Tuning an antibody against a Magnetobacterium receiver protein

The target was a response regulator receiver protein from Magnetobacterium, possibly just one domain of it: MATKQMFVCCRKAIYQQLSLILKEYNKQIEVRYFGRTLELEEAIQRHEECCMLMLDSLMEKRPIFEFAKQLKQDCPDINTLLLVSSDATKDELVEVIEAKAVCGVLLIPFTSSQVEAYMTRICGVVNEETETPLHIKKIVTKK

The starting binder was an antibody Fv: VH: EVQLVESGGGLVKPGGSLKLSCAASGFTFSDGYMSWVRQTPEKRLEWVAMIRLDGSKKYYPDSVKGRFTISRDNAKNTLYLQMSSLRSEDTAMYYCARSGLRRKFDYWGQGTLVTVSS VL: DIQMTQSPASQSASLGESVTITCLASQTVRRFLAWYQQKPGKSPQLLIYAASKLADGVPSRFSGSGSGTKFSFKISSLQAEDFVSYYCQQYSSLPLTFGGGTKLEIK

Predicted starting complex, target first:
């Protein structure tokens, strides 16, 4: 399938929640999940592209904020959505945002509507089940 | 200011061994992939090794695989190249280079000369 | 392995002229091609990446174009300091490979 790709690099618990939300888009976008940053790095080194990268800041006990800045430096066109816990410091978040290293921040825990807003804004896709009321479908079929 | 300073080059006989070092400063060394690139007397450039930011993955072309080992000490901001079973065709200026996730070389050291001759 | 064929091997030109250097790849490298400048006795320096993007601090008289297998590097309005050597490098796949170089000489 040669469709647009989206990358998700996250811990297993985040994968379980995200995969349920993102499966609504599987006809529009191929989602690749990475359980380790090494696997993501290898995909980037092979120049595999994505419309958005969701990056879990709590992975692997490493400074993911610095990794996000390095990603943007090395890949200026990357669109990274950073997933953060509520206990991330304001200074860390401000630094990443001011460096323009990410295109958004999503607090954990998150809602499906928050994820869907970023899917639309960054990847240009919509969940059609939420935008086509049932009564409109009924009107169309009467002709 | 980014600085990469190589050392350890010299004259060695075929079959011999040599270890190169590269001292890095002016950037966060532990955040980036690093490489060695060599330039032959004919001025041809050849990539010879790359190492992941934490040292857990190492990459080589077939011409040096099994003979060269790249390593790093992030506490000392130092990159290494252990060369063994040296051949005359390994004679070159060896450069330490900062590479990113995209494998282009955005900063190079000044080089250290390795000469392999009988 | 992707072979990079760079031409010409040497080129003469006068101050203020424009020159074009070409690299051909044996397989597609998409846009993942870099150009380097090397002054005598110095290490290479990155000028262009992603085929056409100037590295920080590089004068606008340098430009690159191309994708796939054929790439061009152009210097407009040659300055005295530009008469040095230039190399292309593909970074699409391992092993990373360079063109053979072009020495630019003042006429």
């Amino acid at each position: 399938m040669a469709t647009k790709q989206m990358f998700v690099c996250c811990r297993k618990a985040i994968y379980q929640q995200l995969s349920l939300i993102l499966k609504e888009y599987n006809k529009q976008i191929e989602v690749r999940y990475f359980g380790r940053t090494l696997e993501l790095e290898e995909a980037i080194q092979r120049h595999e592209e994505c419309c958005m990268l969701m990056l879990d800041s709590l992975m692997e006990k490493r400074p993911i904020f610095e990794f996000a800045k390095q990603l943007k430096q090395d890949c200026p066109d990357i669109n990274t959505l950073l997933l953060v816990s509520s206990d991330a410091t304001k200074d860390e978040l401000v630094e990443v945002i001011e460096a323009k290293a990410v295109c958004g921040v999503l607090l954990i825990p998150f809602t499906s509507s928050q994820v869907e807003a970023y899917m639309t804004r960054i990847c240009g896709v919509v969940n059609e089940e939420t935008e086509t009321p049932l009564h409109i479908k009924k009107i169309v079929t009467k002709k | 200011e980014v600085q990469l300073v190589e050392s350890g080059g010299g004259l060695v006989k075929p079959g011999g061994s040599l270890k190169l070092s590269c001292a890095a400063s002016g950037f966060t060394f532990s955040d980036g992939y690093m490489s060695w690139v060599r330039q032959t007397p004919e001025k041809r450039l050849e990539w010879v090794a790359m190492i992941r930011l934490d040292g857990s993955k190492k990459y080589y072309p077939d011409s040096v695989k099994g003979r060269f080992t790249i390593s790093r000490d992030n506490a000392k901001n130092t990159l290494y190249l252990q060369m063994s079973s040296l051949r005359s065709e390994d004679t070159a200026m060896y450069y330490c280079a900062r590479s990113g996730l995209r494998r282009k070389f955005d900063y190079w050291g000044q080089g250290t000369l390795v000469t392999v001759s009988s | 392995d992707i072979q990079m064929t760079q031409s010409p091997a040497s080129q003469s030109a006068s101050l203020g002229e424009s020159v074009t250097i070409t690299c051909l790849a044996s397989q597609t490298v998409r846009r993942f091609l870099a150009w380097y400048q090397q002054k005598p006795g110095k290490s290479p320096q990155l000028l262009i990446y992603a085929a056409s993007k100037l590295a920080d601090g590089v004068p606008s008289r340098f430009s690159g174009s191309g994708s796939g297998t054929k790439f061009s590097f152009k210097i407009s309005s040659l300055q005295a300091e530009d008469f040095v050597s230039y190399y292309c490098q593909q970074y699409s796949s391992l092993p990373l490979t360079f063109g053979g170089g072009t020495k630019l000489e003042i006429k």

The site took in two helical stretches of the target, Thr37 to Arg46 and Glu66 to Asp74, along with the loop residues His47, Glu49, Arg62 and Cys75 to Asp77. It mixed acidic side chains with hydrophobic ones such as Leu38, Phe67 and Leu71. Antibody residues carry the prefix H: for the heavy chain or L: for the light chain, numbered sequentially along each, and residues without a prefix belong to the target.

All structures and binding changes here came from a model's predictions, and none was measured. Each candidate was made from, and compared with, the best design so far, called the working design.

The first candidate, H:R52K/H:R102K, was strongly disfavored by the calculation. In the starting design, H:Arg52 in CDR-H2 lay against Leu38 and formed a salt bridge with Glu41, while H:Arg102 in CDR-H3 rested on Ile44, His47 and Cys75. Lysine keeps the positive charge but lacks arginine's broad, flat guanidinium group, so shape may have mattered at one or both positions. The model could not place this variant reliably, leaving no new contacts to inspect.

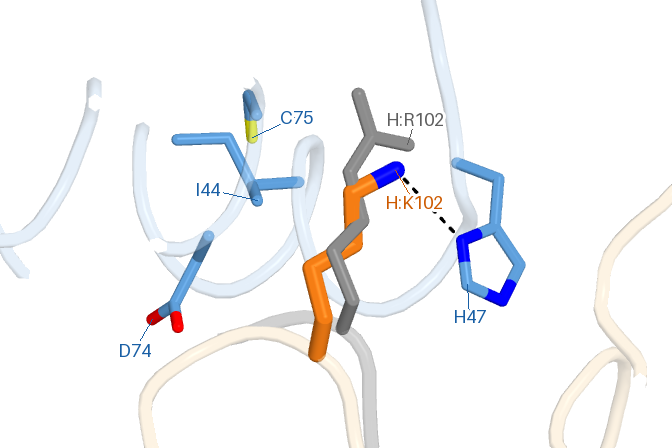
H:R102K is shown near target Ile44, His47, Asp74 and Cys75, with the old side chain in gray, the new one in orange and the target's residues in blue. In every panel, a dashed line is a polar contact in that particular model; the text follows the consensus of the predictions, so the two can differ.

With H:Y33R/L:R30M, the modelled interface deteriorated sharply. H:Tyr33 in CDR-H1 had hydrogen bonded to Glu41 and leaned on Gln45. L:Arg30 in CDR-L1 had paired with Glu49 and hydrogen bonded to the backbone of His47. The mutations removed an aromatic ring in one place and a charge in another, but with no dependable structure for the variant, the loss could not be assigned to either.

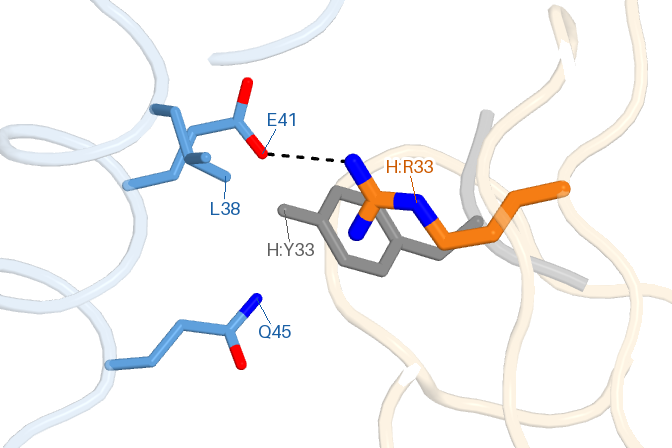
H:Y33R is shown with target Leu38, Glu41 and Gln45.

H:D31S was favored by the calculation and became the working design. H:Asp31 in CDR-H1 had made a backbone hydrogen bond to Gln70, but it also held a negative charge close to Glu66. The serine only brushed those two residues. Relief of charge repulsion probably outweighed the lost hydrogen bond.

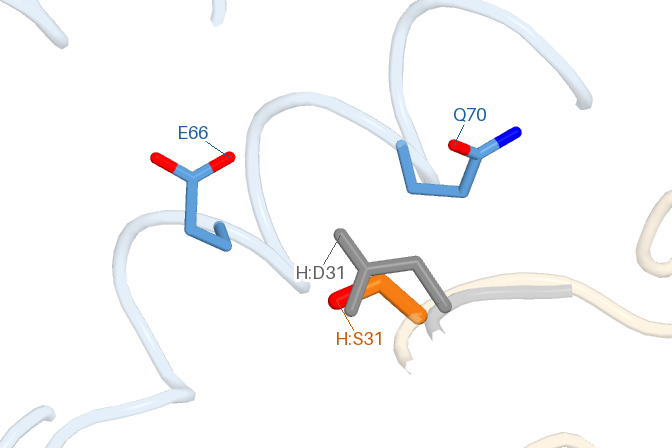
H:D31S is shown with target Glu66 and Gln70.

H:G100E made the modelled interface deteriorate and was set aside. H:Gly100 in CDR-H3 had hardly reached Asp74, whereas the glutamate pressed against it, acid to acid. The hydrogen bonds from H:Arg103 to the Gln45 backbone and from L:Arg30 to the His47 backbone also disappeared. An existing close approach between H:Asp106 and Asp74 went too, but the new repulsion and the disturbed bonds apparently cost more than that saved.

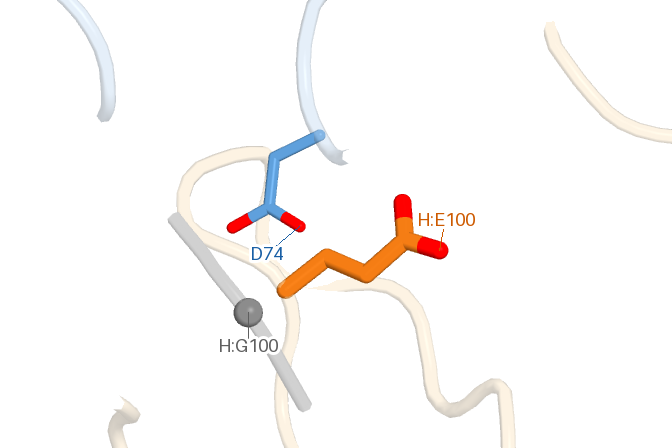
H:G100E is shown with target Asp74.

H:R103K left the modelled interface essentially unchanged. Like the arginine before it, this CDR-H3 lysine lay along Gln45 and hydrogen bonded to its backbone. Either long, basic side chain seemed able to do the job, and the working design kept its arginine.

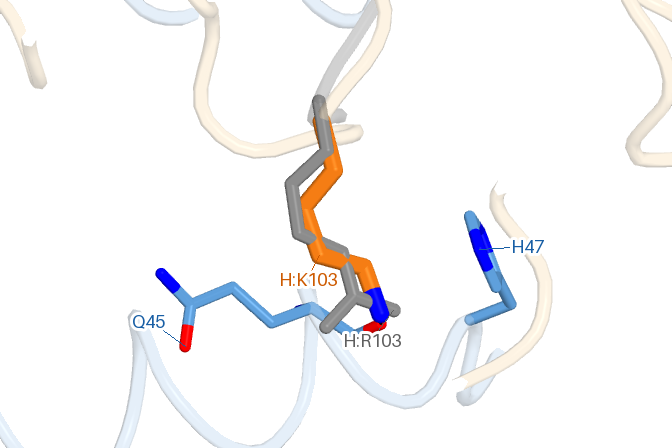
H:R103K is shown with target Gln45 and His47.

The calculation heavily disfavored H:R52K/H:R103S, and it was dropped. The mutations altered the arginine that met Leu38 and Glu41 and shortened the side chain that reached Gln45. No trustworthy arrangement of the complex emerged. This was the second large loss involving H:Lys52, which cast suspicion on it, although it had a partner mutation both times.

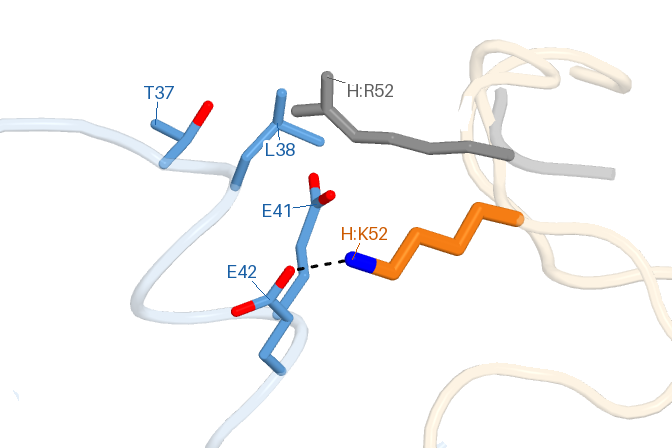
H:R52K is shown with target Thr37, Leu38, Glu41 and Glu42.

For H:L101N/L:F32I, the modelled interface deteriorated, so neither mutation was kept. H:Leu101 in CDR-H3 had nestled among Glu41, Phe67, Leu71 and Asp74. The asparagine stayed against Leu71 and Asp74 and added hydrogen bonds to Gln45 and Asp74, but lost touch with Glu41 and Phe67. In CDR-L1, the isoleucine still met His47 as L:Phe32 had, yet the neighboring L:Arg30 and L:Arg31 lost their salt bridges to Glu49. The added polar contacts apparently could not make up for the lost packing and charge pairing.

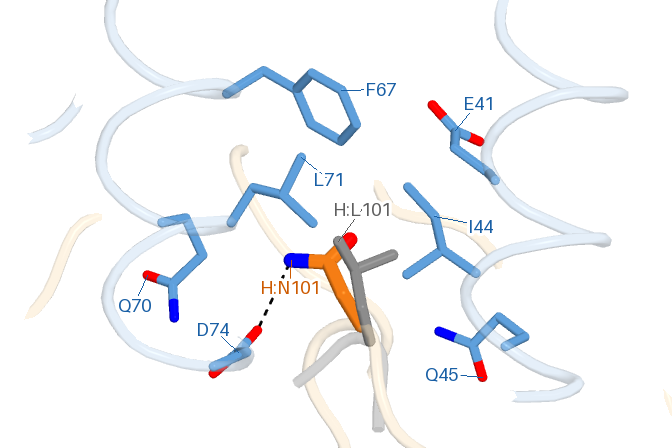
H:L101N is shown with target Glu41, Ile44, Gln45, Phe67, Gln70, Leu71 and Asp74.

H:R103Y/L:F32Y was disfavored by the calculation and was not carried forward. H:Tyr103 still lay on Gln45, but its hydrogen bond went to the side chain instead of the backbone. L:Tyr32 kept the contact with His47 and added a hydrogen bond to Glu49. These contacts did not readily explain the outcome, though losing a positive charge near an acidic surface may have contributed.

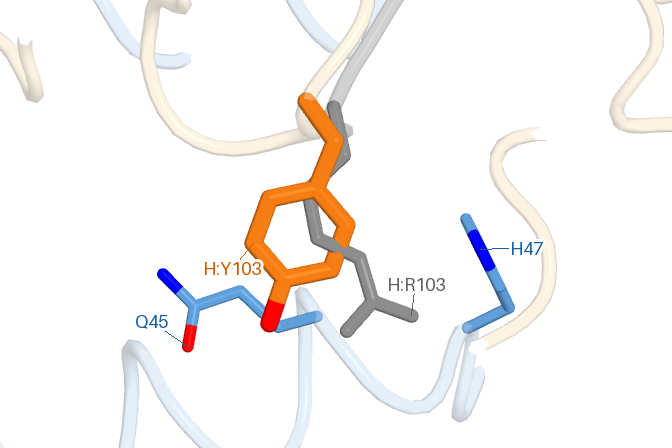
H:R103Y is shown with target Gln45 and His47.

A steep deterioration of the modelled interface followed H:L101R/L:R31S, which was discarded. The first mutation put a charged side chain where leucine had touched Phe67 and Leu71, and the second removed a salt bridge partner of Glu49. Either could plausibly have hurt, but the variant's placement was too uncertain to tell.

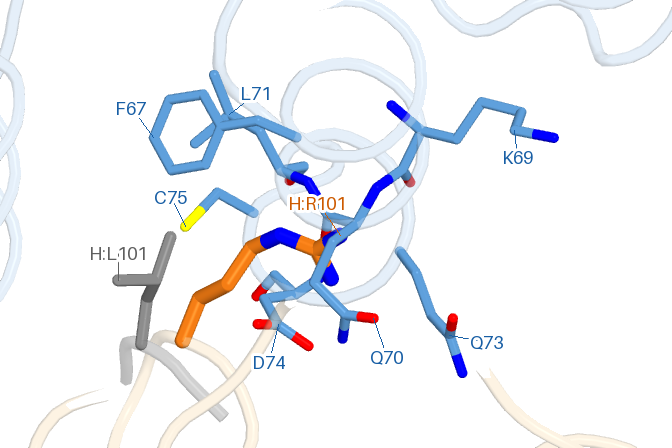
H:L101R is shown with the variant laid onto the earlier design's pose, near target Phe67, Lys69, Gln70, Leu71, Gln73, Asp74 and Cys75.

With H:L101F/H:R102S, the modelled interface improved, and this candidate became the working design. H:Phe101 kept the leucine's contacts, including its backbone hydrogen bond to Asp74, and extended to Gln70. H:Ser102 only grazed the target, giving up the arginine's packing on Ile44, His47 and Cys75 and a salt bridge it had by then formed with Asp77. Elsewhere, H:Ser31 settled against Gln70 and H:Asp54 paired with Arg62. The larger ring may have filled the space between the helices better, or the smaller neighbor may have let the loop settle, and the two effects could not be separated.

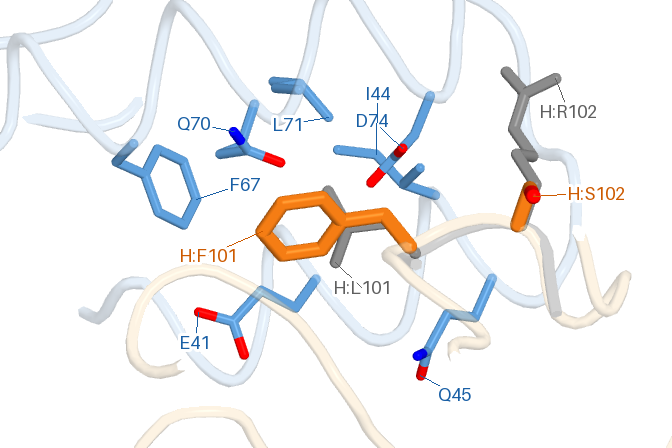
H:L101F/H:R102S is shown with target Glu41, Ile44, Gln45, Phe67, Gln70, Leu71 and Asp74.

The calculation disfavored L:F32G/L:S92G, and the light chain stayed as it was. L:Phe32 had rested against His47, which the glycine scarcely reached. Position L:92 in CDR-L3 made little contact before or after. L:Arg30 also lost its hold on the His47 backbone and on Glu49. The missing ring was the likelier cause, though two new glycines may also have loosened the loops.

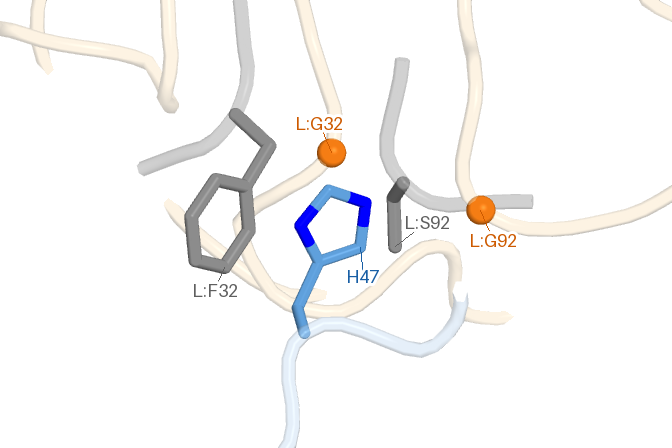
L:F32G/L:S92G is shown with target His47.

H:Y33R/H:R52P caused the modelled interface to deteriorate severely and was set aside. H:Arg33 formed a salt bridge with Glu41 but lacked the tyrosine's contact with Gln45. H:Pro52 still touched Leu38, but could supply neither the arginine's salt bridge to Glu41 nor its hydrogen bond to Thr37. H:Lys57 also left Leu38, and H:Asp54 parted from Arg62. A positive charge beside Glu41 thus seemed insufficient without the original side chains, and the proline may also have distorted CDR-H2.

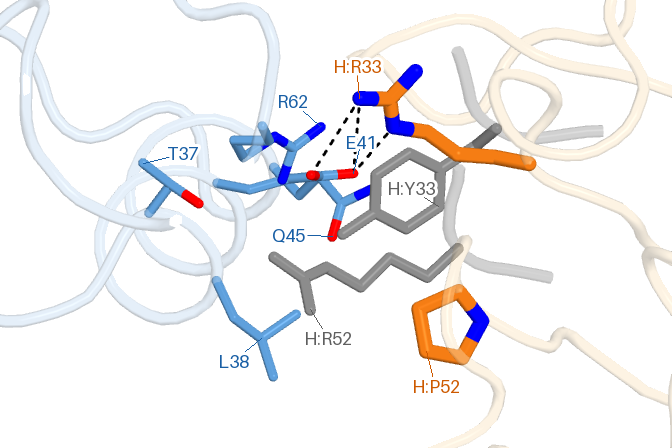
H:Y33R/H:R52P is shown with target Thr37, Leu38, Glu41, Gln45 and Arg62.

H:G100L/H:F101L was neither favored nor disfavored to any clear degree, so the working design stood. H:Leu100 lay against Asp74 without bringing a charge to it. H:Leu101 kept Glu41 and Phe67 but traded Gln70 and Leu71 for Ile44 and Gln45. H:Ser102 gained hydrogen bonds to Asp74, while H:Arg103 lost its bond to the Gln45 backbone. Gains and losses appeared to cancel. The tolerance of leucine at H:100 suggested that the earlier glutamate had suffered more from its charge than from its bulk.

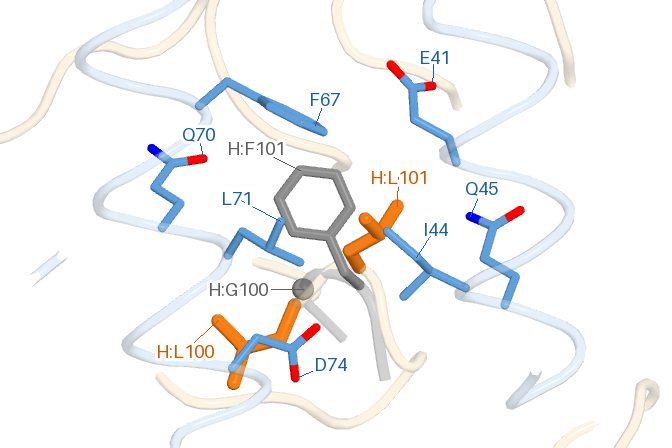
H:G100L/H:F101L is shown with target Glu41, Ile44, Gln45, Phe67, Gln70, Leu71 and Asp74.

H:R103K/H:D106A was favored by the calculation and became the working design. H:Lys103 again preserved the arginine's contacts with Gln45. H:Asp106 in CDR-H3 had sat near the like-charged Asp74, whereas the alanine made no lasting contact with the target. With that acid gone, H:Arg98 formed a salt bridge with Asp74 and a hydrogen bond to Gln70, and H:Ser102 moved against Asp74. Since H:R103K alone had been neutral in an earlier working design, H:D106A probably supplied the gain by easing repulsion and freeing H:Arg98.

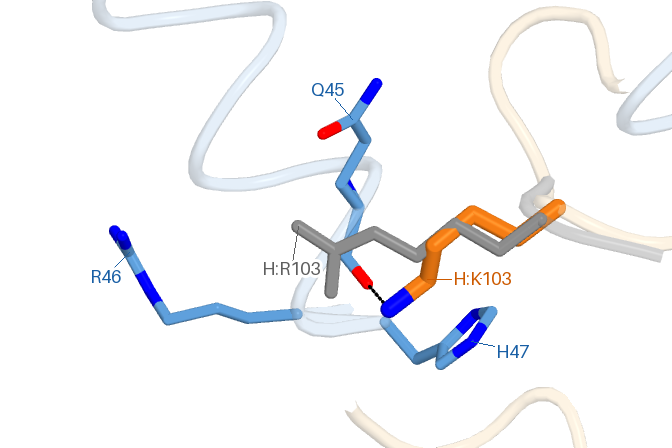
H:R103K is shown with target Gln45, Arg46 and His47.

That candidate was the best overall. It carried H:D31S/H:L101F/H:R102S/H:R103K/H:D106A, and its confidently modelled interface was greatly improved over the start. Its sequence was: VH: EVQLVESGGGLVKPGGSLKLSCAASGFTFSSGYMSWVRQTPEKRLEWVAMIRLDGSKKYYPDSVKGRFTISRDNAKNTLYLQMSSLRSEDTAMYYCARSGFSKKFAYWGQGTLVTVSS VL: DIQMTQSPASQSASLGESVTITCLASQTVRRFLAWYQQKPGKSPQLLIYAASKLADGVPSRFSGSGSGTKFSFKISSLQAEDFVSYYCQQYSSLPLTFGGGTKLEIK

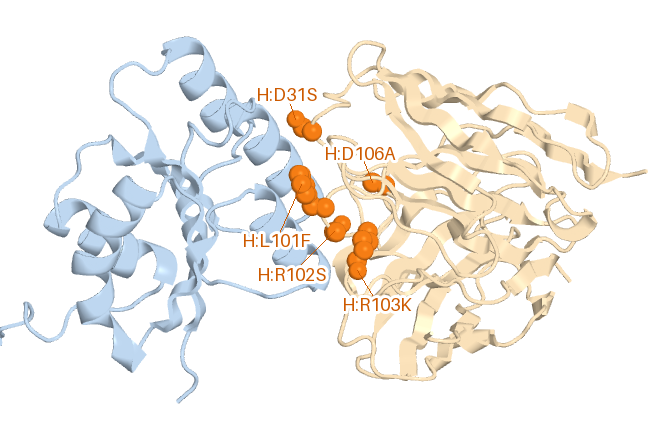
The whole final complex is shown with the target in pale blue, the binder in pale orange and the side chains that differ from the start as orange spheres.

Taken together, the predictions favored a hydrophobic side chain at H:101, phenylalanine or leucine, reaching toward Phe67 and Glu41. They favored keeping H:Tyr33 and H:Arg52 around Glu41, since every candidate that changed either lost heavily, although neither was tested alone. Gln45 suited arginine or lysine at H:103, and His47 was cradled by L:Phe32 and L:Tyr91, with L:Arg30 bonded to its backbone. A small serine was enough at H:102 beside H:Phe101.

The clearest thing to avoid was an acid facing the target's acids. The predictions favored neutral residues at H:31 near Glu66 and at H:100 and H:106 near Asp74, with H:Arg98 available to pair with Asp74. Extra positive charge was no general remedy, as the candidates with arginine at H:33 or H:101 were strongly disfavored. The calculation preferred designs that removed repulsion while preserving the hydrophobic and aromatic packing.